# Reshaping a helical minibinder against a glyoxalase

An arginine on a helix of the target, a glyoxalase from Micrococcales, marked this site, offering both a positive charge and a long stalk to pack against. Nearby lay a loop bearing threonine, glutamate, valine and proline.

Target sequence: MFLHHVQLSMGSGKETLARSFYVGALGLTEVPKPPSLQQRGGCWFRAFEGEQVVAEVHLGVDQNFVPSGKAHPAFLVKNIATLEAMARRIESGGHELSWVERHSFEGYQRFHCRDPFGNRIEILARGLNNN

Starting binder, 80 residues: MSETERRLDEVYMRAARLAEEARREGMSAEEYRRRKEELLEEVRAMPEESLPELFADLPAGNNHLTLLAGIFRQVDRAMQ

Here is the predicted structure of the unmutated complex.
């Protein structure tokens, strides 16, 4: 069994805001939704390694969305330098970001942030001190 | 959604479809680059009076051309 995608919520008509975070800050690639789903609004994003899809995120419109305090996806990035560069892009975009848990997961360094809609996101890389 | 916001969202959807076609359908690099440039020129040609609506949700230093380039990044690397 493999995780195919994660579904998250977004505000109606806020596709540009979603793109600024998931494409601009995280470096994901927007992909087309099936024609049958295009009328619903929202955006789909993928991470690639070469030609292979390694992660997929669906942002769906939910006008009654209330962000969870704890529920979140976690994305693994290539190395600590990539992790730190991504954190800087997220912070320069004005998004909430926390390093409080940076060292609390043995074998990794990580941060937590919020996307523009309040979805909690974890980003992590393998640490040198556990190689 | 405003007419400008709708047109811009349509450009993003067309960009995503172009990138998917290039990945899956064997599009020539010349055809891909031509169609990509046509989409980017649509954004550059949008009226200045529409700019506040186009950039209302963007952080400082970002723009729609930079975000559109992100949609094409994987295909651009694959095509050299």
């Amino acid at each position: 069994m493999f995780l195919h995608h994660v579904q998250l919520s977004m505000g109606s008509g806020k596709e540009t805001l979603a793109r600024s975070f998931y494409v601009g800050a995280l470096g994901l690639t927007e992909v087309p939704k099936p024609p049958s789903l295009q009328q619903r609004g929202g955006c789909w994003f993928r991470a690639f390694e070469g030609e292979q899809v390694v992660a997929e995120v669906h942002l769906g419109v939910d006008q009654n969305f209330v962000p969870s305090g704890k529920a979140h996806p976690a994305f693994l990035v290539k190395n600590i330098a990539t992790l730190e560069a991504m954190a800087r892009r997220i912070e320069s975009g004005g998004h909430e970001l926390s390093w409080v848990e940076r060292h609390s997961f043995e074998g990794y360094q990580r941060f937590h942030c919020r996307d523009p809609f309040g979805n909690r996101i974890e980003i992590l890389a393998r640490g040198l001190n556990n190689n | 959604m405003s007419e400008t916001e709708r047109r811009l969202d349509e450009v993003y959807m067309r960009a995503a479809r172009l990138a998917e076609e290039a990945r899956r359908e064997g599009m020539s690099a010349e055809e891909y680059r031509r169609r990509k440039e046509e989409l980017l020129e649509e954004v550059r040609a949008m009226p200045e009076e529409s700019l506040p609506e186009l950039f209302a949700d963007l952080p400082a230093g970002n723009n729609h051309l930079t975000l559109l380039a992100g949609i094409f990044r994987q295909v651009d690397r694959a095509m050299q």

All structures and binding outcomes here came from computation, and none was measured. Each variant changed the binder and was compared with the incumbent, the best design up to that point.

## Methionine in place of Ala16, aspartate in place of Pro59

Here methionine at 16 and aspartate at 59 were examined together, and predicted binding was diminished. Ala16 had rested on the target's Glu30, Val31 and Pro32, and Pro59 on its Ser20 and Gly93. The variant could not be placed reliably, and neither change could be singled out.

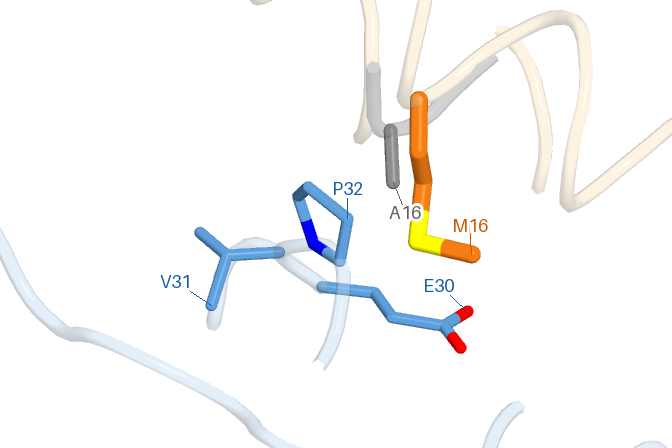
Methionine in place of Ala16 near target Glu30, Val31 and Pro32, with the old side chain gray, the new orange and target residues blue. Throughout, dashed lines are the polar contacts of just the one model drawn; the discussion ignores those that don't recur across predictions.

## Lysine in place of Ile71

With lysine at 71, the modelled association was far weaker than the incumbent's. Ile71, on helix 4, had leaned on target Glu30. A lysine might have paired with that acid, but no dependable arrangement emerged, suggesting that opposite charge alone was insufficient.

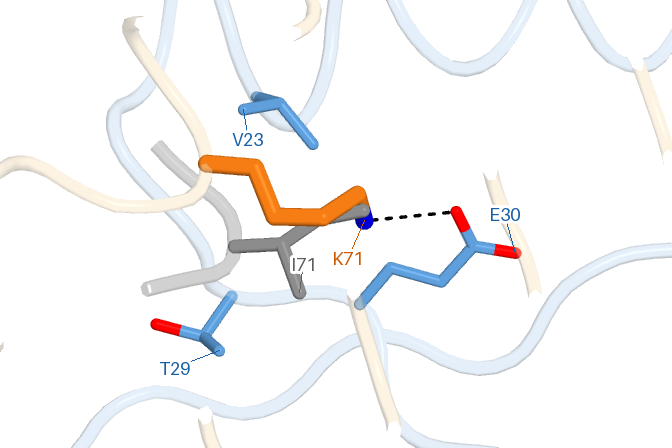
Lysine in place of Ile71, with target Val23, Thr29 and Glu30.

## Glutamine in place of Ile71

With glutamine at 71, the binder was predicted to outbind the incumbent. Where isoleucine had only packed, the amide hydrogen-bonded to both the backbone and side chain of target Glu30. A neutral polar group probably suited this loop's available hydrogen-bonding partners. The change was carried forward.

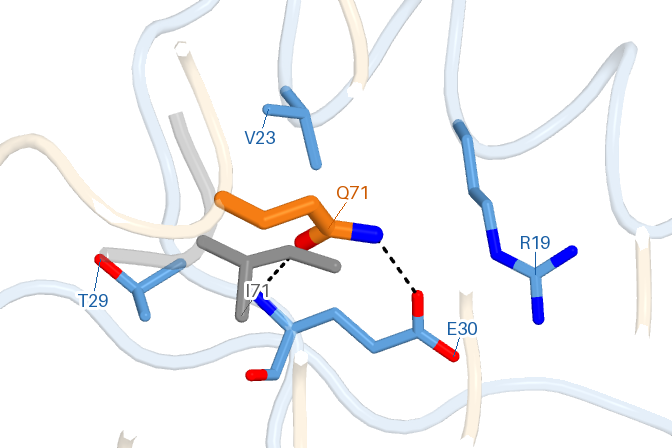
Glutamine in place of Ile71, with target Arg19, Val23, Thr29 and Glu30.

## Isoleucine in place of Asp9, glutamate in place of Arg17

With isoleucine at 9 and glutamate at 17, computed binding went down sharply. On helix 1, Asp9 had formed a salt bridge with target Arg19, while Arg17 lay against target Pro32. No credible complex remained. Losing the bridge was a plausible cause, though inseparable from the charge reversal at 17.

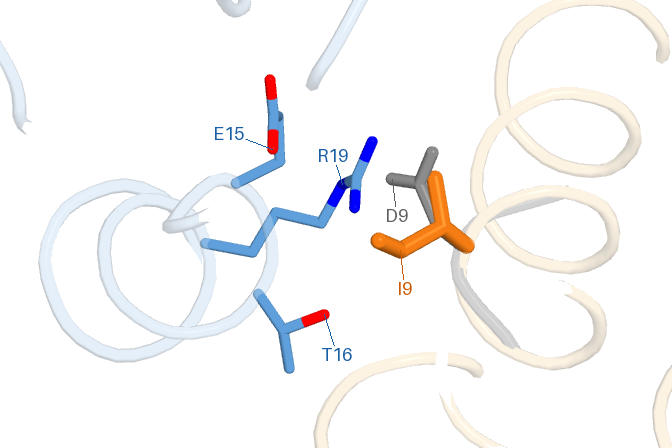
Isoleucine in place of Asp9, overlaid on the earlier design's pose, with target Glu15, Thr16 and Arg19.

## Isoleucine in place of Arg17, histidine in place of Leu67

Next came isoleucine at 17 with histidine at 67, and the prediction was greatly reduced binding. Arg17 had touched target Pro32, and Leu67 had nestled against the target helix at Arg19, Ser20 and Val23. Polar histidine may have suited that patch poorly, but there was no trustworthy pose to show it.

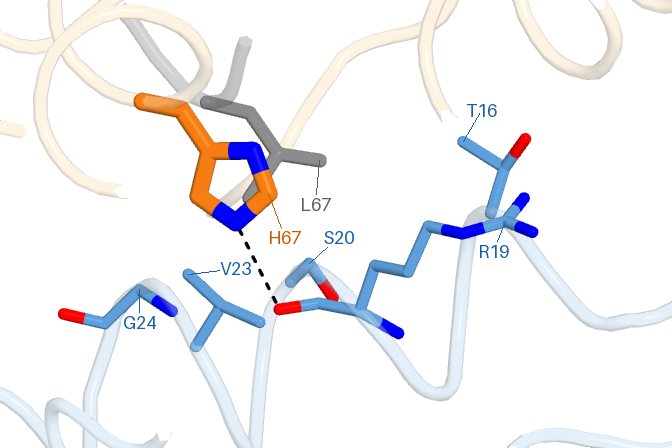
Histidine in place of Leu67, with target Arg19, Ser20 and Val23.

## Methionine in place of Ala16

With methionine alone at 16, predicted recognition of the target was much poorer. The longer side chain kept alanine's contacts with target Glu30 and Val31 and reached Pro32 too. However, the binder shifted, and its Asp9 lost the bridge to target Arg19. Alanine's smallness apparently let helix 1 sit close.

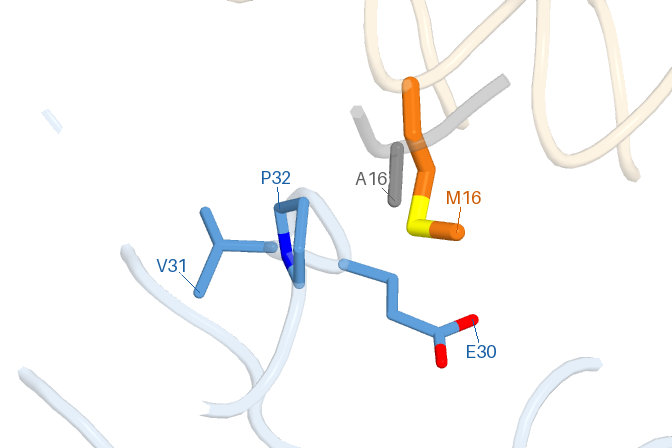
Methionine in place of Ala16, with target Glu30, Val31 and Pro32.

## Methionine in place of Gly70, arginine in place of Gln71

Here methionine at 70 was examined with arginine at 71, and expected binding was severely diminished. Gly70 had only grazed target Val23, whereas Gln71 had hydrogen-bonded to target Glu30. The pair added bulk to helix 4 and removed that amide, and the binder found no convincing position.

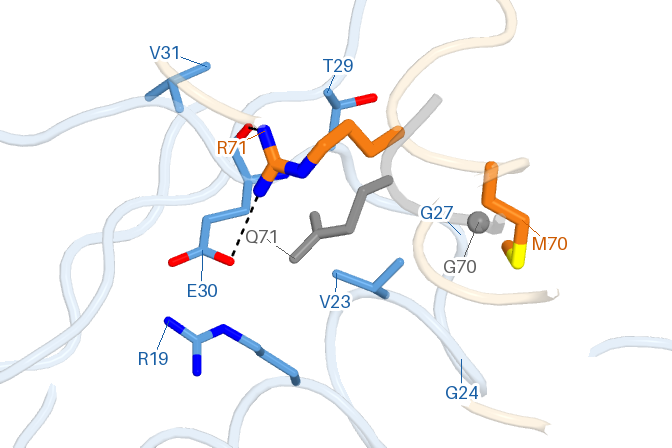
Arginine in place of Gln71 and methionine in place of Gly70, with target Val23, Gly27, Thr29 and Glu30.

## Methionine in place of both Leu67 and Gln71

In the double methionine variant, the predicted hold on the target was far weaker than the incumbent's. Leu67 had covered target Arg19, Ser20 and Val23, and Gln71 had bonded to target Glu30. The new contacts were uncertain, but methionine's inability to reproduce an amide's hydrogen bonds may have contributed.

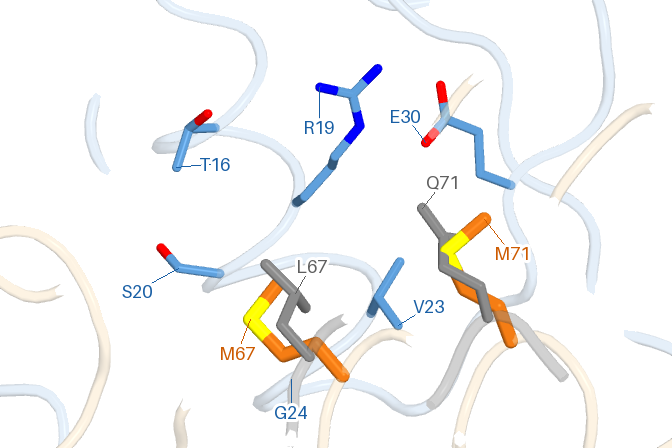
Methionines in place of Leu67 and Gln71, with target Arg19, Ser20, Val23 and Glu30.

## Arginine in place of Gln71

With arginine alone at 71, the binder was expected to underperform the incumbent badly. Glutamine's hydrogen bonds to target Glu30 gave way to an unresolved interface, even with Gly70 intact. Taken with the lysine variant, this suggested that long, positive side chains fitted poorly here.

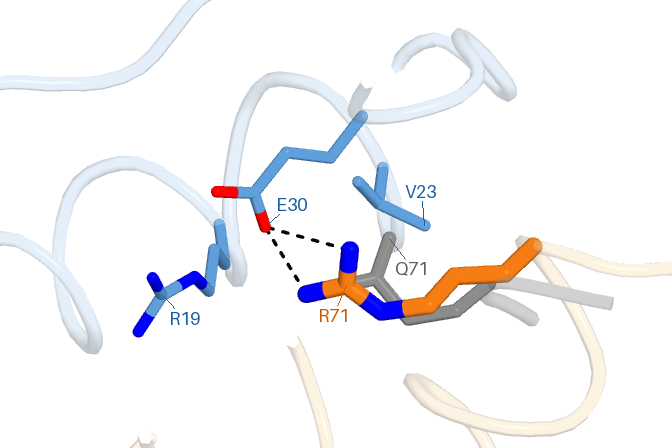
Arginine in place of Gln71, with target Arg19, Val23 and Glu30.

## Arginine in place of Tyr12, tyrosine in place of Arg73

With arginine at 12 and tyrosine at 73, modelled binding fell steeply. Tyr12 had lain against target Arg19, and Arg73 had brushed target Val23 and Gly27. No reliable pose resulted. Repulsion between the new arginine and target Arg19 was possible, but neither change was tested alone.

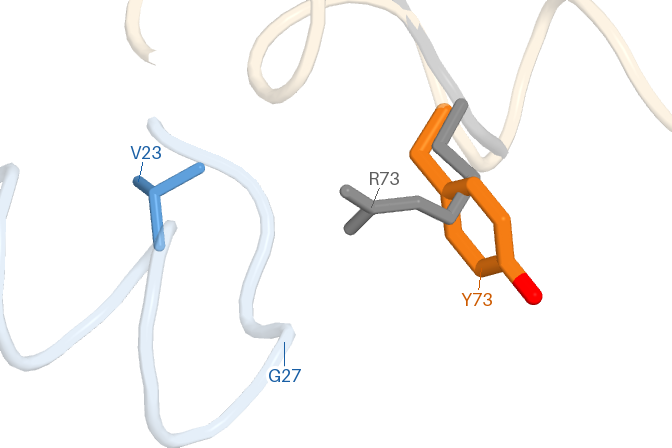
Tyrosine in place of Arg73, overlaid on the earlier design's pose, with target Val23 and Gly27.

## Tryptophan in place of Tyr12, glutamate in place of Asp57

For tryptophan at 12 with glutamate at 57, the prediction was enhanced binding. The larger ring kept target Arg19 and reached Val23, while residue 57 traded packing against target Ser92 for a glancing touch on Gly93.

The binder also shifted. Its Gln74 gained hydrogen bonds to target Thr29 and the backbones of Arg46 and Phe48, while its Gln71 lost the bond to the Glu30 side chain. Broader aromatic packing plausibly helped, though it was not isolated. Both changes were kept.

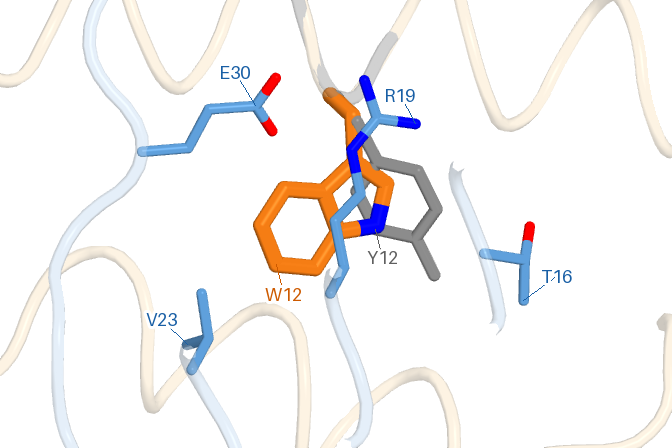
Tryptophan in place of Tyr12, with target Thr16, Arg19, Val23 and Glu30.

## Aspartate in place of Trp12, glutamine in place of Ala56

With aspartate at 12 and glutamine at 56, computed recognition was much poorer. Asp12 made a salt bridge with target Arg19 but gave up Val23, and Gln56 lost alanine's faint touch on target Gly93. The binder moved, breaking its Gln74 bonds to target Thr29 and Arg46. An extra charge pair seemed a poor substitute for the ring.

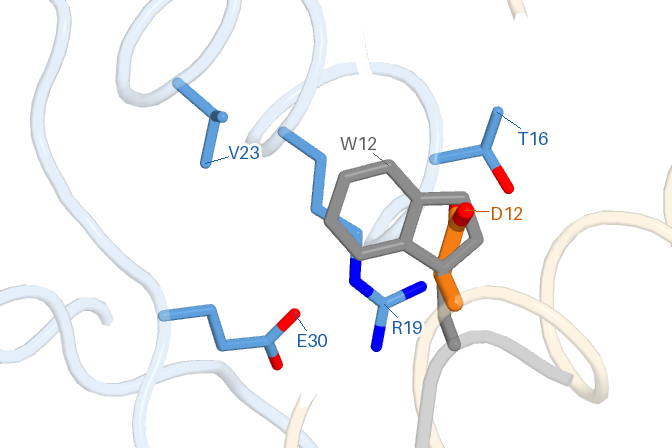
Aspartate in place of Trp12, with target Thr16, Arg19, Val23 and Glu30.

## Glutamate in place of Asp9, serine in place of Phe55

Here glutamate at 9 was examined with serine at 55, and predicted binding was enhanced. Glu9 kept the bridge to target Arg19 without aspartate's closeness to target Glu15, perhaps easing repulsion. Ser55, on helix 3, surrendered phenylalanine's packing against target Ser20 and His95. Elsewhere, binder Glu20 gained a salt bridge with target Arg46, and binder Arg23 a hydrogen bond to the target's Glu51 backbone. Both changes entered the incumbent, their separate contributions unknown.

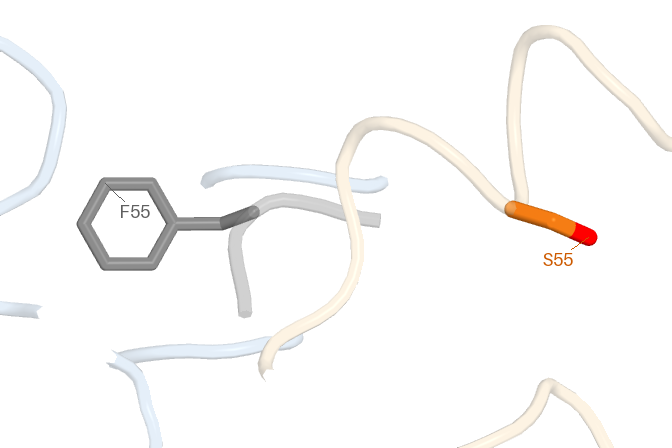
Serine in place of Phe55, with the old binder overlaid on the new pose and no target residue near enough to draw.

## Aspartate in place of Glu9, leucine in place of Pro59

With aspartate back at 9 and leucine at 59, predicted binding went down. Asp9 still bridged to target Arg19 but again sat near Glu15, and Leu59 lost proline's contact with target Gly93. The binder's Glu20 bridge also disappeared. Renewed repulsion, an altered binder loop or both could have been responsible.

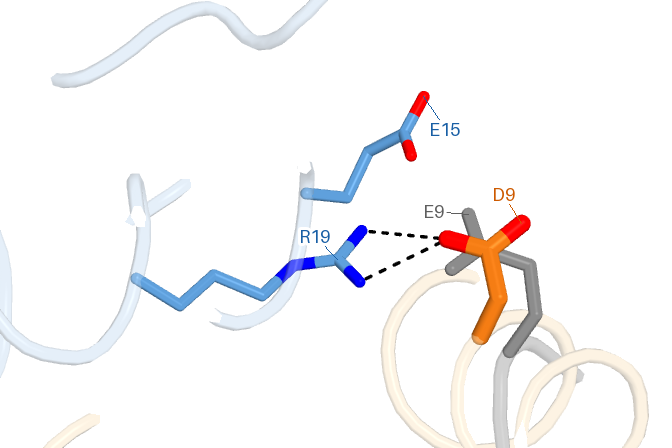
Aspartate in place of Glu9, with target Glu15 and Arg19.

## Leucine in place of Phe72

For leucine at 72, the computed verdict was reduced binding. Neither side chain touched the target consistently, so direct contacts did not explain it. Binder Ala16 lost target Glu30 and Val31, and binder Glu20 lost target Arg46, hinting that phenylalanine helped position the helices.

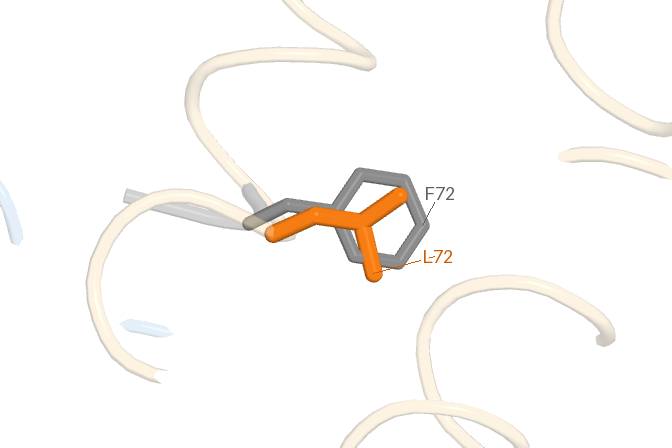
Leucine in place of Phe72, with no target residue near enough to draw.

## Glutamine in place of Leu54

With glutamine at 54, predicted recognition was essentially intact. Leu54, on helix 3, had skimmed target Thr16, whereas Gln54 hydrogen-bonded through its own backbone to target Ser20. The new bond brought no evident advantage, and the incumbent kept its leucine.

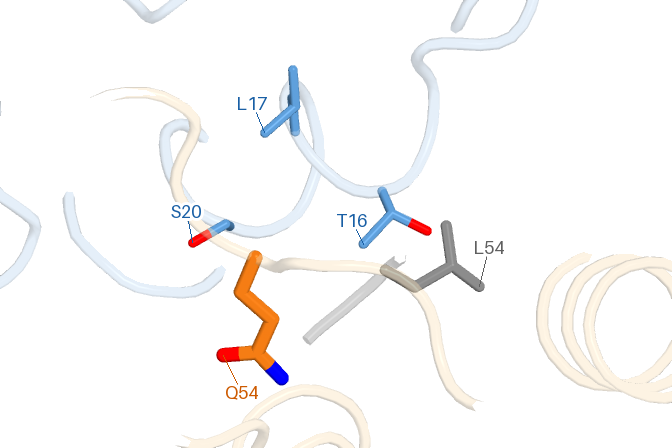
Glutamine in place of Leu54, with the old binder overlaid on the new pose, beside target Thr16, Leu17 and Ser20.

## Glutamine in place of Trp12, valine in place of Gly70

Next came glutamine at 12 with valine at 70, predicted to reduce binding greatly. Gln12 retained target Arg19 but lost Val23, which Val70 now pressed against where glycine had scarcely reached. The binder shifted and lost its links to target Arg46 and Glu51. The missing ring or the added bulk might have displaced it.

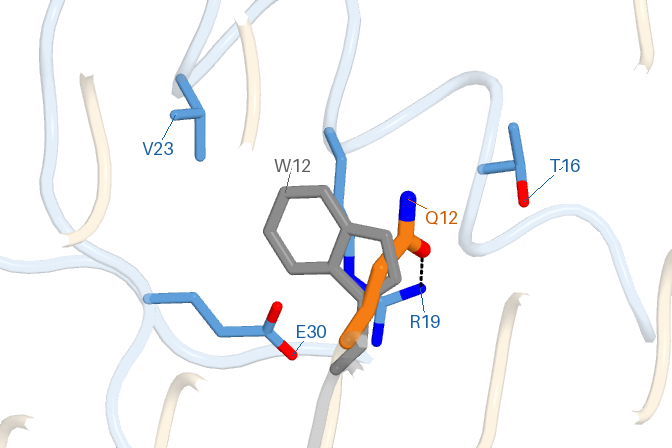
Glutamine in place of Trp12, with target Thr16, Arg19, Val23 and Glu30.

## Asparagine in place of Leu67, tyrosine in place of Gln71

With asparagine at 67 and tyrosine at 71, modelled recognition was far poorer. Leu67 had packed against target Arg19, Ser20 and Val23, and Gln71 had hydrogen-bonded to target Thr29 and Glu30. No believable complex formed, perhaps because one change removed nonpolar surface while the other crowded the loop.

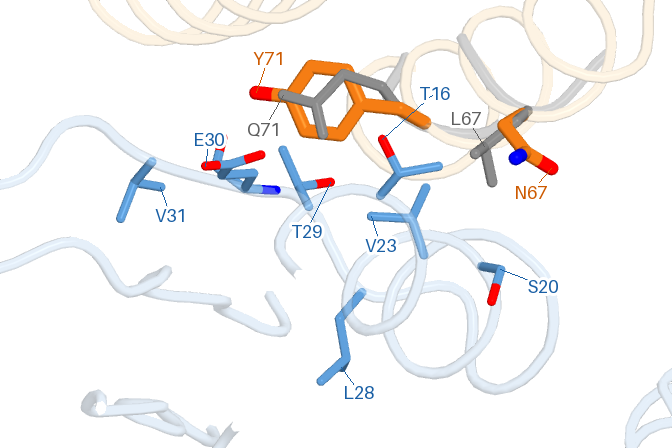
Tyrosine in place of Gln71 and asparagine in place of Leu67, overlaid on the earlier design's pose, with target Ser20, Val23, Thr29 and Glu30.

## The final design and the target's preferences

The best design carried Glu9, Trp12, Ser55, Glu57 and Gln71. It was predicted to bind far better than the start, through a confidently modelled interface.

Final sequence: MSETERRLEEVWMRAARLAEEARREGMSAEEYRRRKEELLEEVRAMPEESLPELSAELPAGNNHLTLLAGQFRQVDRAMQ

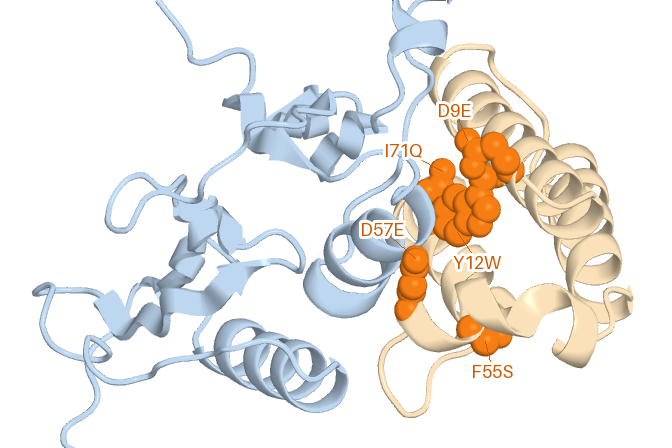
The whole final complex, with the target pale blue, the binder pale orange and side chains differing from the start as orange spheres.

Around the target helix, the predictions favored an acid at binder position 9, preferably glutamate, to pair with Arg19 while avoiding Glu15. They also favored a large aromatic at 12 and leucine at 67, both covering target Arg19 and Val23. Most of this evidence came from paired changes.

Along the target loop, single changes supported small alanine at 16 and neutral, hydrogen-bonding glutamine at 71. The binder's Glu20, Arg23 and Gln74 extended the interface to the strand around target Arg46 and Phe48, although they were never varied. Phe72 seemed worth keeping despite lacking steady target contact.

The predictions disfavored lysine or arginine at 71, bulk at 16, and variants that removed the acid at 9, the ring at 12 or the leucine at 67. An added contact was no guarantee of better predicted binding when others were lost along with it.